# A nanobody against AMP nucleosidase

A valine on a β-strand of the target lies at the heart of this site, where the nanobody's CDR3 loop both pairs with its backbone and covers its side chain. The target is AMP nucleosidase from *Denitratisoma oestradiolicum*, possibly a single domain of it. Nothing here is measured: all structures and effects on binding are computed.

Target sequence: MNVADAFVCLPGGIGTLDEIFNVLAGARMGLHQKKIALLDIDGFFKSLVCFLGEMVEKGFLKKRYFDELIVEQDVLRLLERIR

Starting nanobody: QVQLVESGGGLVQAGDSLRLSCAASGRTSSNNAYGWFRQALGKEREFVAVIIGSDSNTYYTDSVKGRFTISRDNAKNTVYLQMNSLKPEDTAVYYCARFPGDGVMMLRGPGELLYWGQGTQVTVSS

Here is the predicted structure of the unmutated complex.
């Protein structure tokens, strides 16, 4: 698996959230080890990231999966982190 | 292969309006996300605006909110940037860029997330 294999998530609606959770669940289940990045334009994903943090605090999500999530507001900076 | 051609740049005065066009050819989809970026002389390329999906969700960098509008015409495979109330600080080469999709995108191999146009110069004199 090369370094460029990653998931990049754009702002979107319920269908996009469905895809995001599918990718997160797949990583947690060991179906893939790809980087997962949210392009947080204008803070779009702020509430989602906050809620994922609550899941960690309450024991529903392991901290390592949350800490590996890449969240960047700038697309060019995001591209550097997924390399 | 995707080709993006920007047009509509030029020299204008502060307070003027200008509309940039980005014509896309090759493999395109109504679901592709498109963005506008700009690069002023001596600076890094920066995000300006993005339009995501066929339902026209749009996002802007703070310095252009309320002045710039990104839009698309899927029948013409063309993305626009309407720039109103232009300021000298908006002077830059404007680049159109295409994302490979509009939701969760998987990058495979060494391919790039963004496909870039050649750019069009916008100069705003005071």

Numbering is sequential along each chain, with no antibody scheme. That valine is the target's V8, and the site extends to nearby loops and helices. Each step mutates the running best, initially the starting nanobody, and is compared with it.

## CDR3 and its neighbours

Does the L114Y variant lose affinity for the target? Yes, the predicted loss is large. The binder's L114, late in CDR3, rests against V75 on a target helix. With tyrosine there, the model finds no reliable binding arrangement, perhaps because the ring is too bulky for that spot.

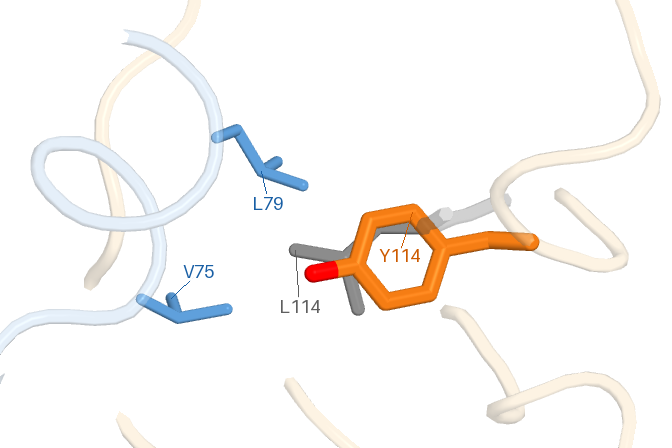
L114Y is shown near the target's V75 and L79, with the old side chain gray, the new one orange and target residues blue. Each close-up shows one of several predicted models, with close polar atoms joined by dashes; the description keeps to bonds found in a majority of the models.

What effect does L113F have on affinity? None is discernible in the prediction, and the mutation is not kept. Leucine and phenylalanine at this CDR3 position both lie against the target's V8 and L79. The ring apparently fits this hydrophobic patch without improving on leucine.

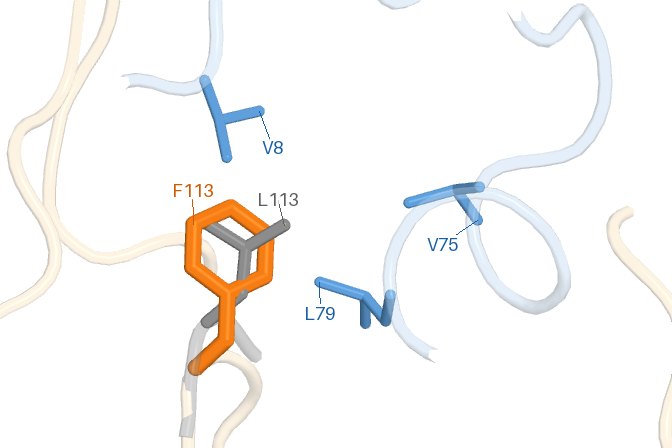
L113F is shown with the target's V8, V75 and L79.

Does M105W help or hurt? Neither, by prediction, so methionine stays. In the middle of CDR3, tryptophan keeps methionine's backbone hydrogen bond to the target's V8 and its packing on V8 and L10. Backbone pairing needs no particular side chain, which may explain the tolerance.

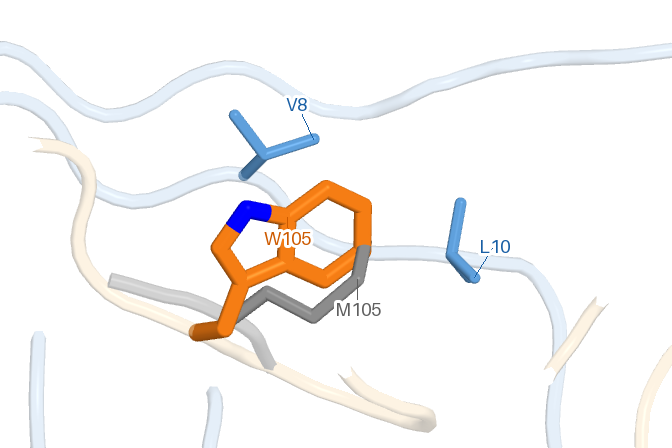
M105W is shown beside the target's V8 and L10.

Is it true that Y59D, F99L and M105R together cost the binder some binding? True, they are predicted to cost a great deal, and no dependable pose remains. Originally, Y59 in CDR2 covers the target's P11, I41 and F44, F99 in CDR3 covers L10, L39 and V75, and M105 covers V8 and L10. Putting charges against these nonpolar surfaces while shrinking residue 99 is plausibly costly, but the blame cannot be divided.

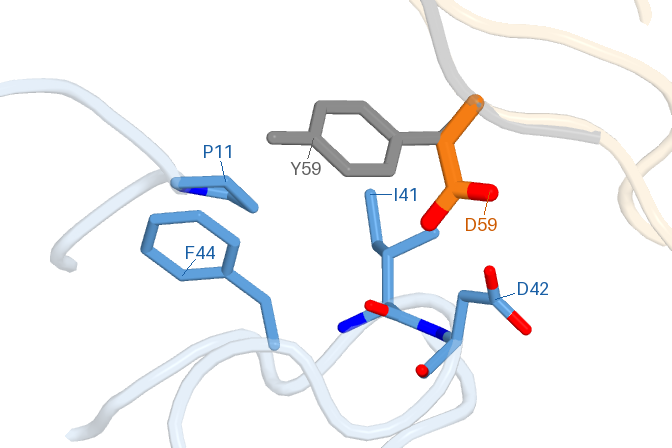
Y59D is shown with the target's P11, I41, D42 and F44, the variant laid onto the earlier design's pose.

Would D102L strengthen the binder's grip? No, predicted binding stays roughly where it was, and aspartate is retained. D102 in CDR3 only grazes the target's L10, P11 and T16, and leucine merely brushes L10. A hydrophobic side chain probably gains little where it buries so little.

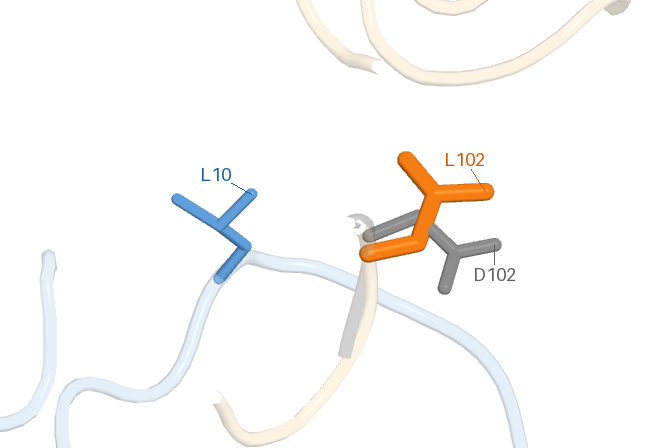
D102L is shown near the target's L10.

What does M106Y do to binding? It leaves modelled binding about the same and is not adopted. Tyrosine at this CDR3 position leans on the target's F7 and K34, just as methionine does, and brings no new partner.

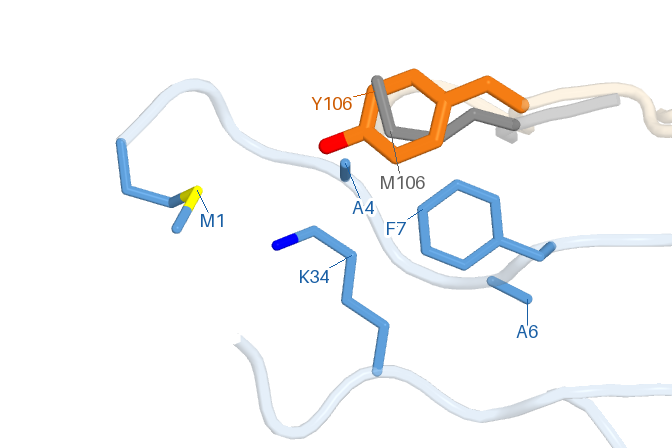
M106Y is shown with the target's M1, A4, A6, F7 and K34.

Does the L114F variant lose affinity? Yes, the predicted loss is severe. Replacing the leucine that touches the target's V75 again leaves no credible pose. Since phenylalanine fares like tyrosine, the ring they share is a likelier problem than tyrosine's hydroxyl.

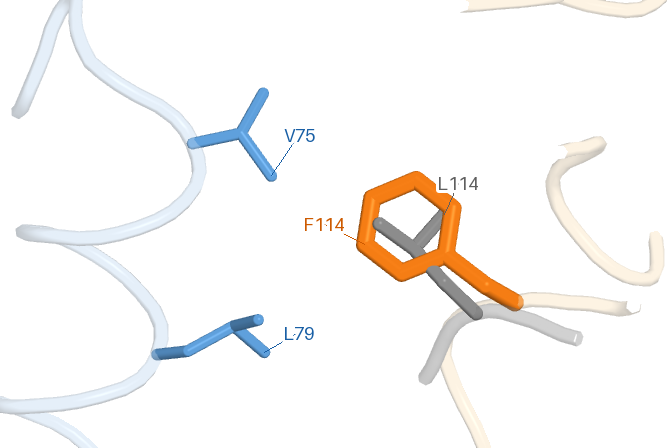
L114F is shown near the target's V75 and L79.

## Along the target's strand

How do G103N, V104E and L113W together affect affinity? Predicted affinity decreases, and the set is dropped. In CDR3, G103 bonds to the backbone of the target's L10, while V104 nestles among F7, C9, E19 and I20 and hydrogen-bonds to E19 through its backbone.

In the variant, N103 hardly reaches L10, and E104 takes over that backbone bond and lies against the target's G12. The binder's M105 loses its bond to V8. W113 adds the target's A6 and I82 to leucine's V8 and L79, yet the loop appears to have slipped out of register. No single mutation can be held responsible.

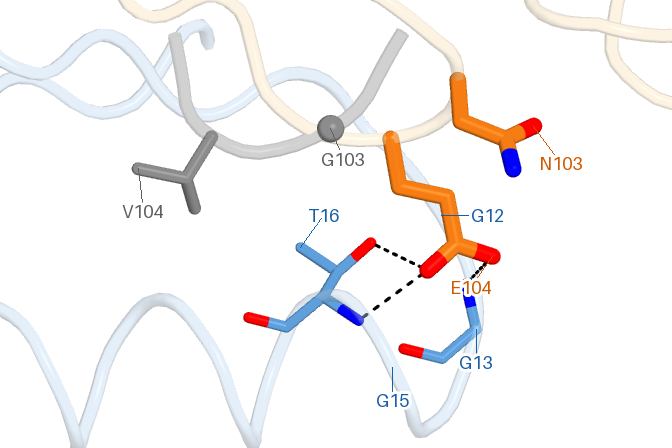
V104E and G103N are shown with the target's G12, G13, G15 and T16, the old binder laid onto the new pose.

Do M106V, L107F and G109A help or hurt? Neither, in the model, and the running best stands. The pose shifts with these CDR3 mutations. Residue 106 trades packing on the target's F7 and K34 for a backbone bond to V8. Residue 107 gives up its A6 backbone bond and V8 packing to lie on F7, and 109 loses its hydrogen bond to D5. The new arrangement seems to roughly offset the losses.

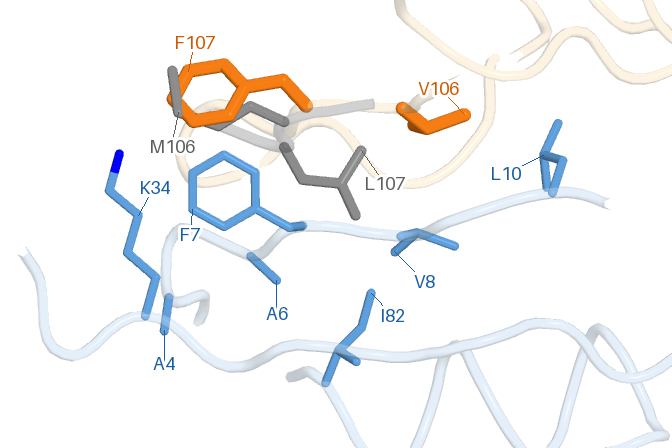
L107F and M106V are shown with the target's A4, A6, F7, V8, L10, K34 and I82.

Is it true that L107I costs the binder some binding? False, it gains predicted binding and becomes the running best. Isoleucine keeps leucine's backbone bond to the target's A6 and its contact with V8, and adds packing on A6 and I82. The binder's P110 also comes to rest on the target's L79. Isoleucine branches at the β-carbon and favors an extended backbone, which may suit a residue paired with a strand.

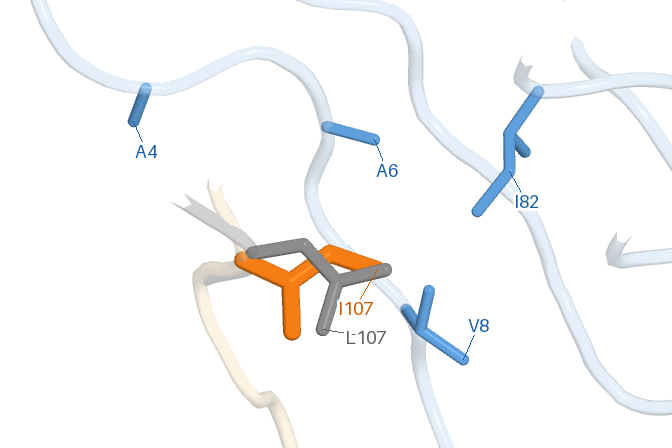
L107I is shown with the target's A4, A6, V8 and I82.

Would M105I, M106P and E112D strengthen the grip? Yes, predicted binding strengthens, and all are carried into the running best. I105 keeps the backbone bond to the target's V8 and the packing on L10, though it no longer packs on V8. P106 still touches F7 but leaves K34. Residue 112, also in CDR3, has no lasting target contact before or after.

The contacts do not explain the gain. Isoleucine and proline may stiffen the loop in its bound shape, but none of these mutations is isolated.

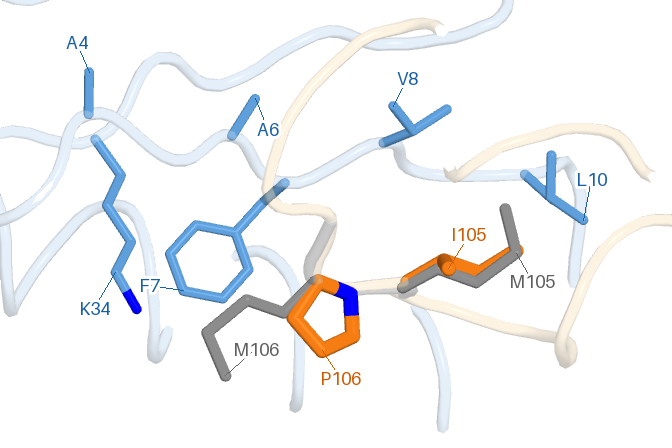
M105I and M106P are shown with the target's A4, A6, F7, V8, L10 and K34.

What do N57R, I105F and I107L do to binding? They sharply impair predicted binding and are discarded. N57 in CDR2 has no steady partner, and arginine only skims the target's G12 and G13. F105 adds packing on V8, while L107 trades packing on A6 for I82, and both keep their backbone bonds. The binder's P110 leaves the target's L79. Losing β-branching along the strand may matter, though the arginine could contribute too.

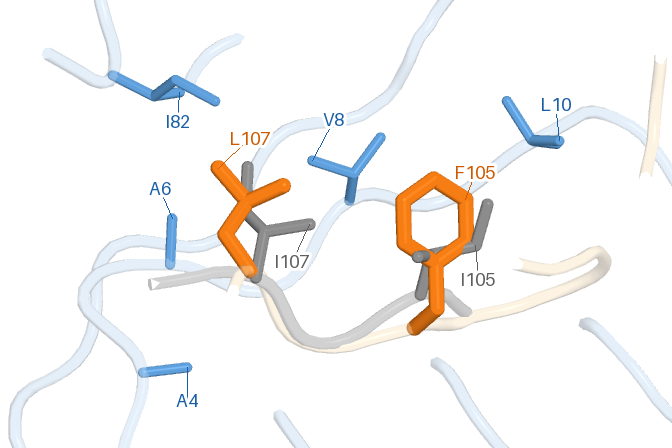
I107L and I105F are shown with the target's A4, A6, V8, L10 and I82.

Does the V104K variant lose affinity? Yes, it is predicted to lose a lot. Valine fills the hollow formed by the target's F7, C9, E19 and I20. Lysine has none of those contacts, loses the backbone bond to E19 and scarcely reaches V8. Despite the acidic E19, this pocket seems to suit a compact nonpolar group better than a long charged one.

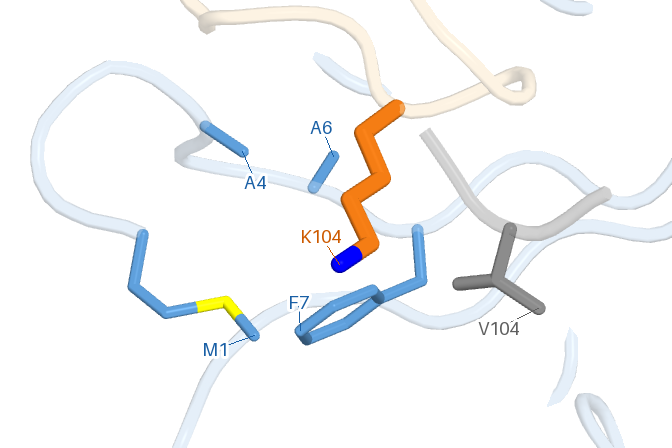
V104K is shown with the target's M1, A4, A6 and F7, the old binder laid onto the new pose.

What effect does I107L alone have on affinity? Predicted affinity decreases, so isoleucine stays. Leucine keeps the backbone bond to the target's A6 and the contact with V8, but packing on A6 disappears, as does the binder's P110 contact with L79. This mirrors the earlier L107I step and suggests that shape matters here, since the two residues are isomers.

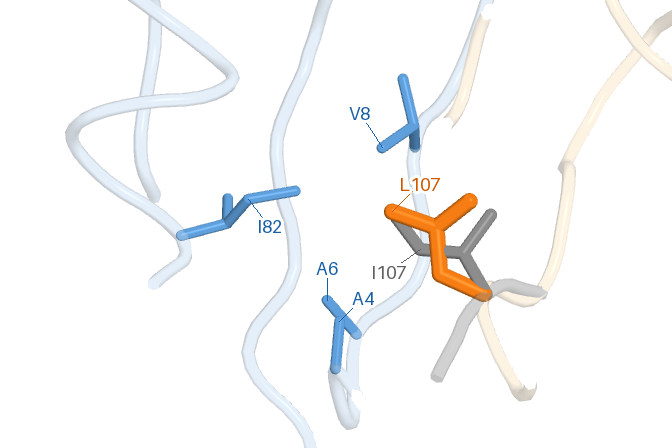
I107L is shown with the target's A4, A6, V8 and I82.

## CDR2 and CDR3 across the site

Do S54A, I105M and P106I help or hurt? They hurt predicted binding badly and are not kept. Residue 54 in CDR2 makes no stable contact either way. M105 keeps the backbone pairing and L10 contact and regains packing on the target's V8, while I106 touches F7 as proline does. However, the binder's I107 stops packing on A6, and P110 leaves L79. A change in loop shape could explain this, with the individual contributions unknown.

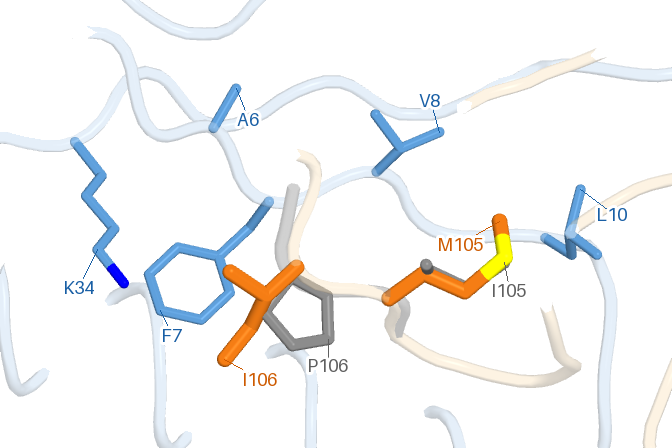
I105M and P106I are shown with the target's A6, F7, V8, L10 and K34.

Is it true that Y59R costs the binder some binding? True, predicted binding falls, and tyrosine remains. Both side chains at this CDR2 position lie against the target's I41 and D42, and arginine forms no salt bridge with the aspartate. The contacts leave the loss unexplained, though a flat ring may cover I41 better.

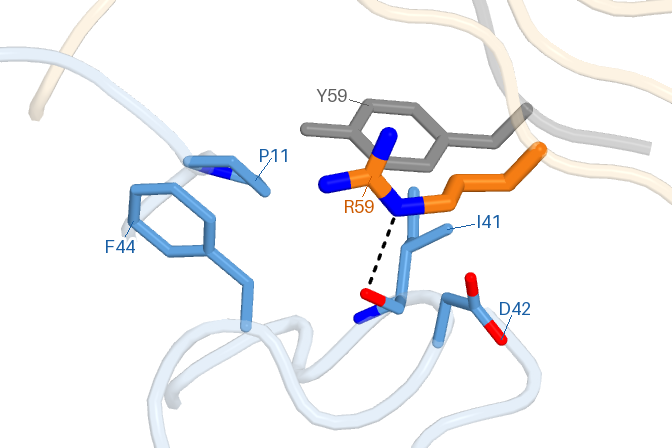
Y59R is shown with the target's P11, I41, D42 and F44.

Would I52F, I107F and P110I strengthen the grip? No, the modelled grip weakens greatly, and the set is dropped. F52 in CDR2 touches the target's P11 as isoleucine does. F107 adds a backbone bond to D5 and reaches L79 and I82, but stops packing on A6. I110 loses proline's hold on L79, and the binder's framework residue D62 nears the like-charged D42 of the target. These costs may outweigh the new contacts.

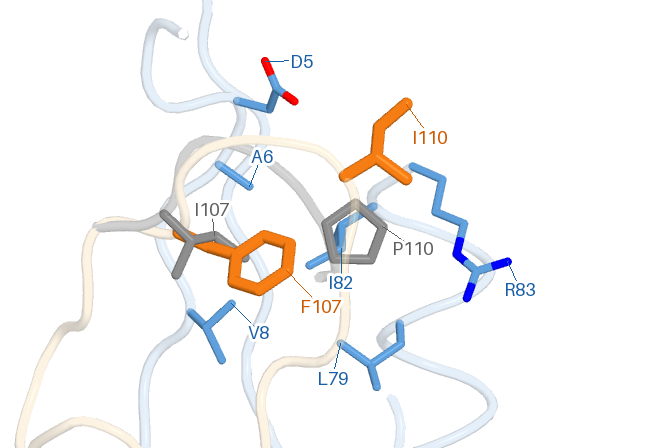
I107F and P110I are shown with the target's D5, A6, V8, L79, I82 and R83.

What do F99Y, V104L and L114Y do to binding? They severely impair predicted binding, leaving no trustworthy pose, and are rejected. F99Y adds a hydroxyl beside the target's L10, L39 and V75, and V104L enlarges the residue in the pocket by F7 and I20. L114Y, beside V75, is already enough by itself to lose the pose in the starting design, so little can be concluded about the other two.

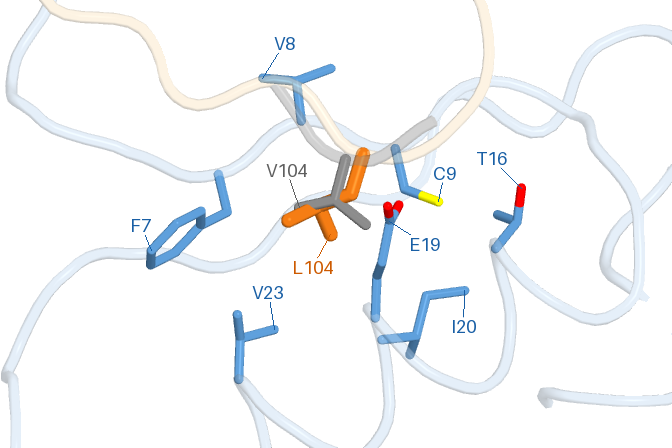
V104L is shown with the target's F7, V8, C9, T16, E19, I20 and V23.

## What the target wants

The overall best design carries M105I, M106P, L107I and E112D. It is predicted to bind far better than the start, with a confidently modelled interface.

Final nanobody: QVQLVESGGGLVQAGDSLRLSCAASGRTSSNNAYGWFRQALGKEREFVAVIIGSDSNTYYTDSVKGRFTISRDNAKNTVYLQMNSLKPEDTAVYYCARFPGDGVIPIRGPGDLLYWGQGTQVTVSS

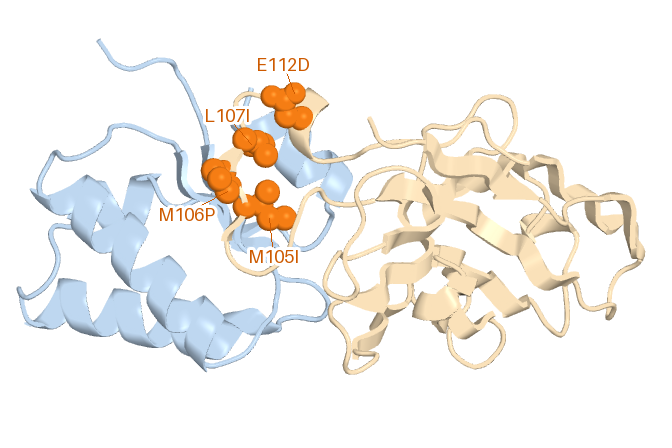
The whole final complex is shown with the target pale blue, the binder pale orange and the side chains that differ from the start as orange spheres.

The predictions favor a CDR3 that runs along the target's strand, with binder residues 103, 105 and 107 bonded to the backbones of L10, V8 and A6. They favor compact, nonpolar valine at 104 and β-branched isoleucine at 107, with P110 resting on the target's L79. I105 and P106 are supported as a pair, in a gain that also includes D112.

Around this core, the binder's F37, F99, L113, L114 and W116 cover hydrophobic surface that includes the target's V75, L76 and L79. Tyrosine is preferred to arginine at 59, and the framework's K65 forms a salt bridge with the target's D42.

The predictions argue against aromatic rings at 114, charge at 104 and leucine in place of isoleucine at 107. Leucine at 102 and aromatic side chains at 105, 106 or 113, each tried alone in the starting design, are tolerated but bring no predicted gain.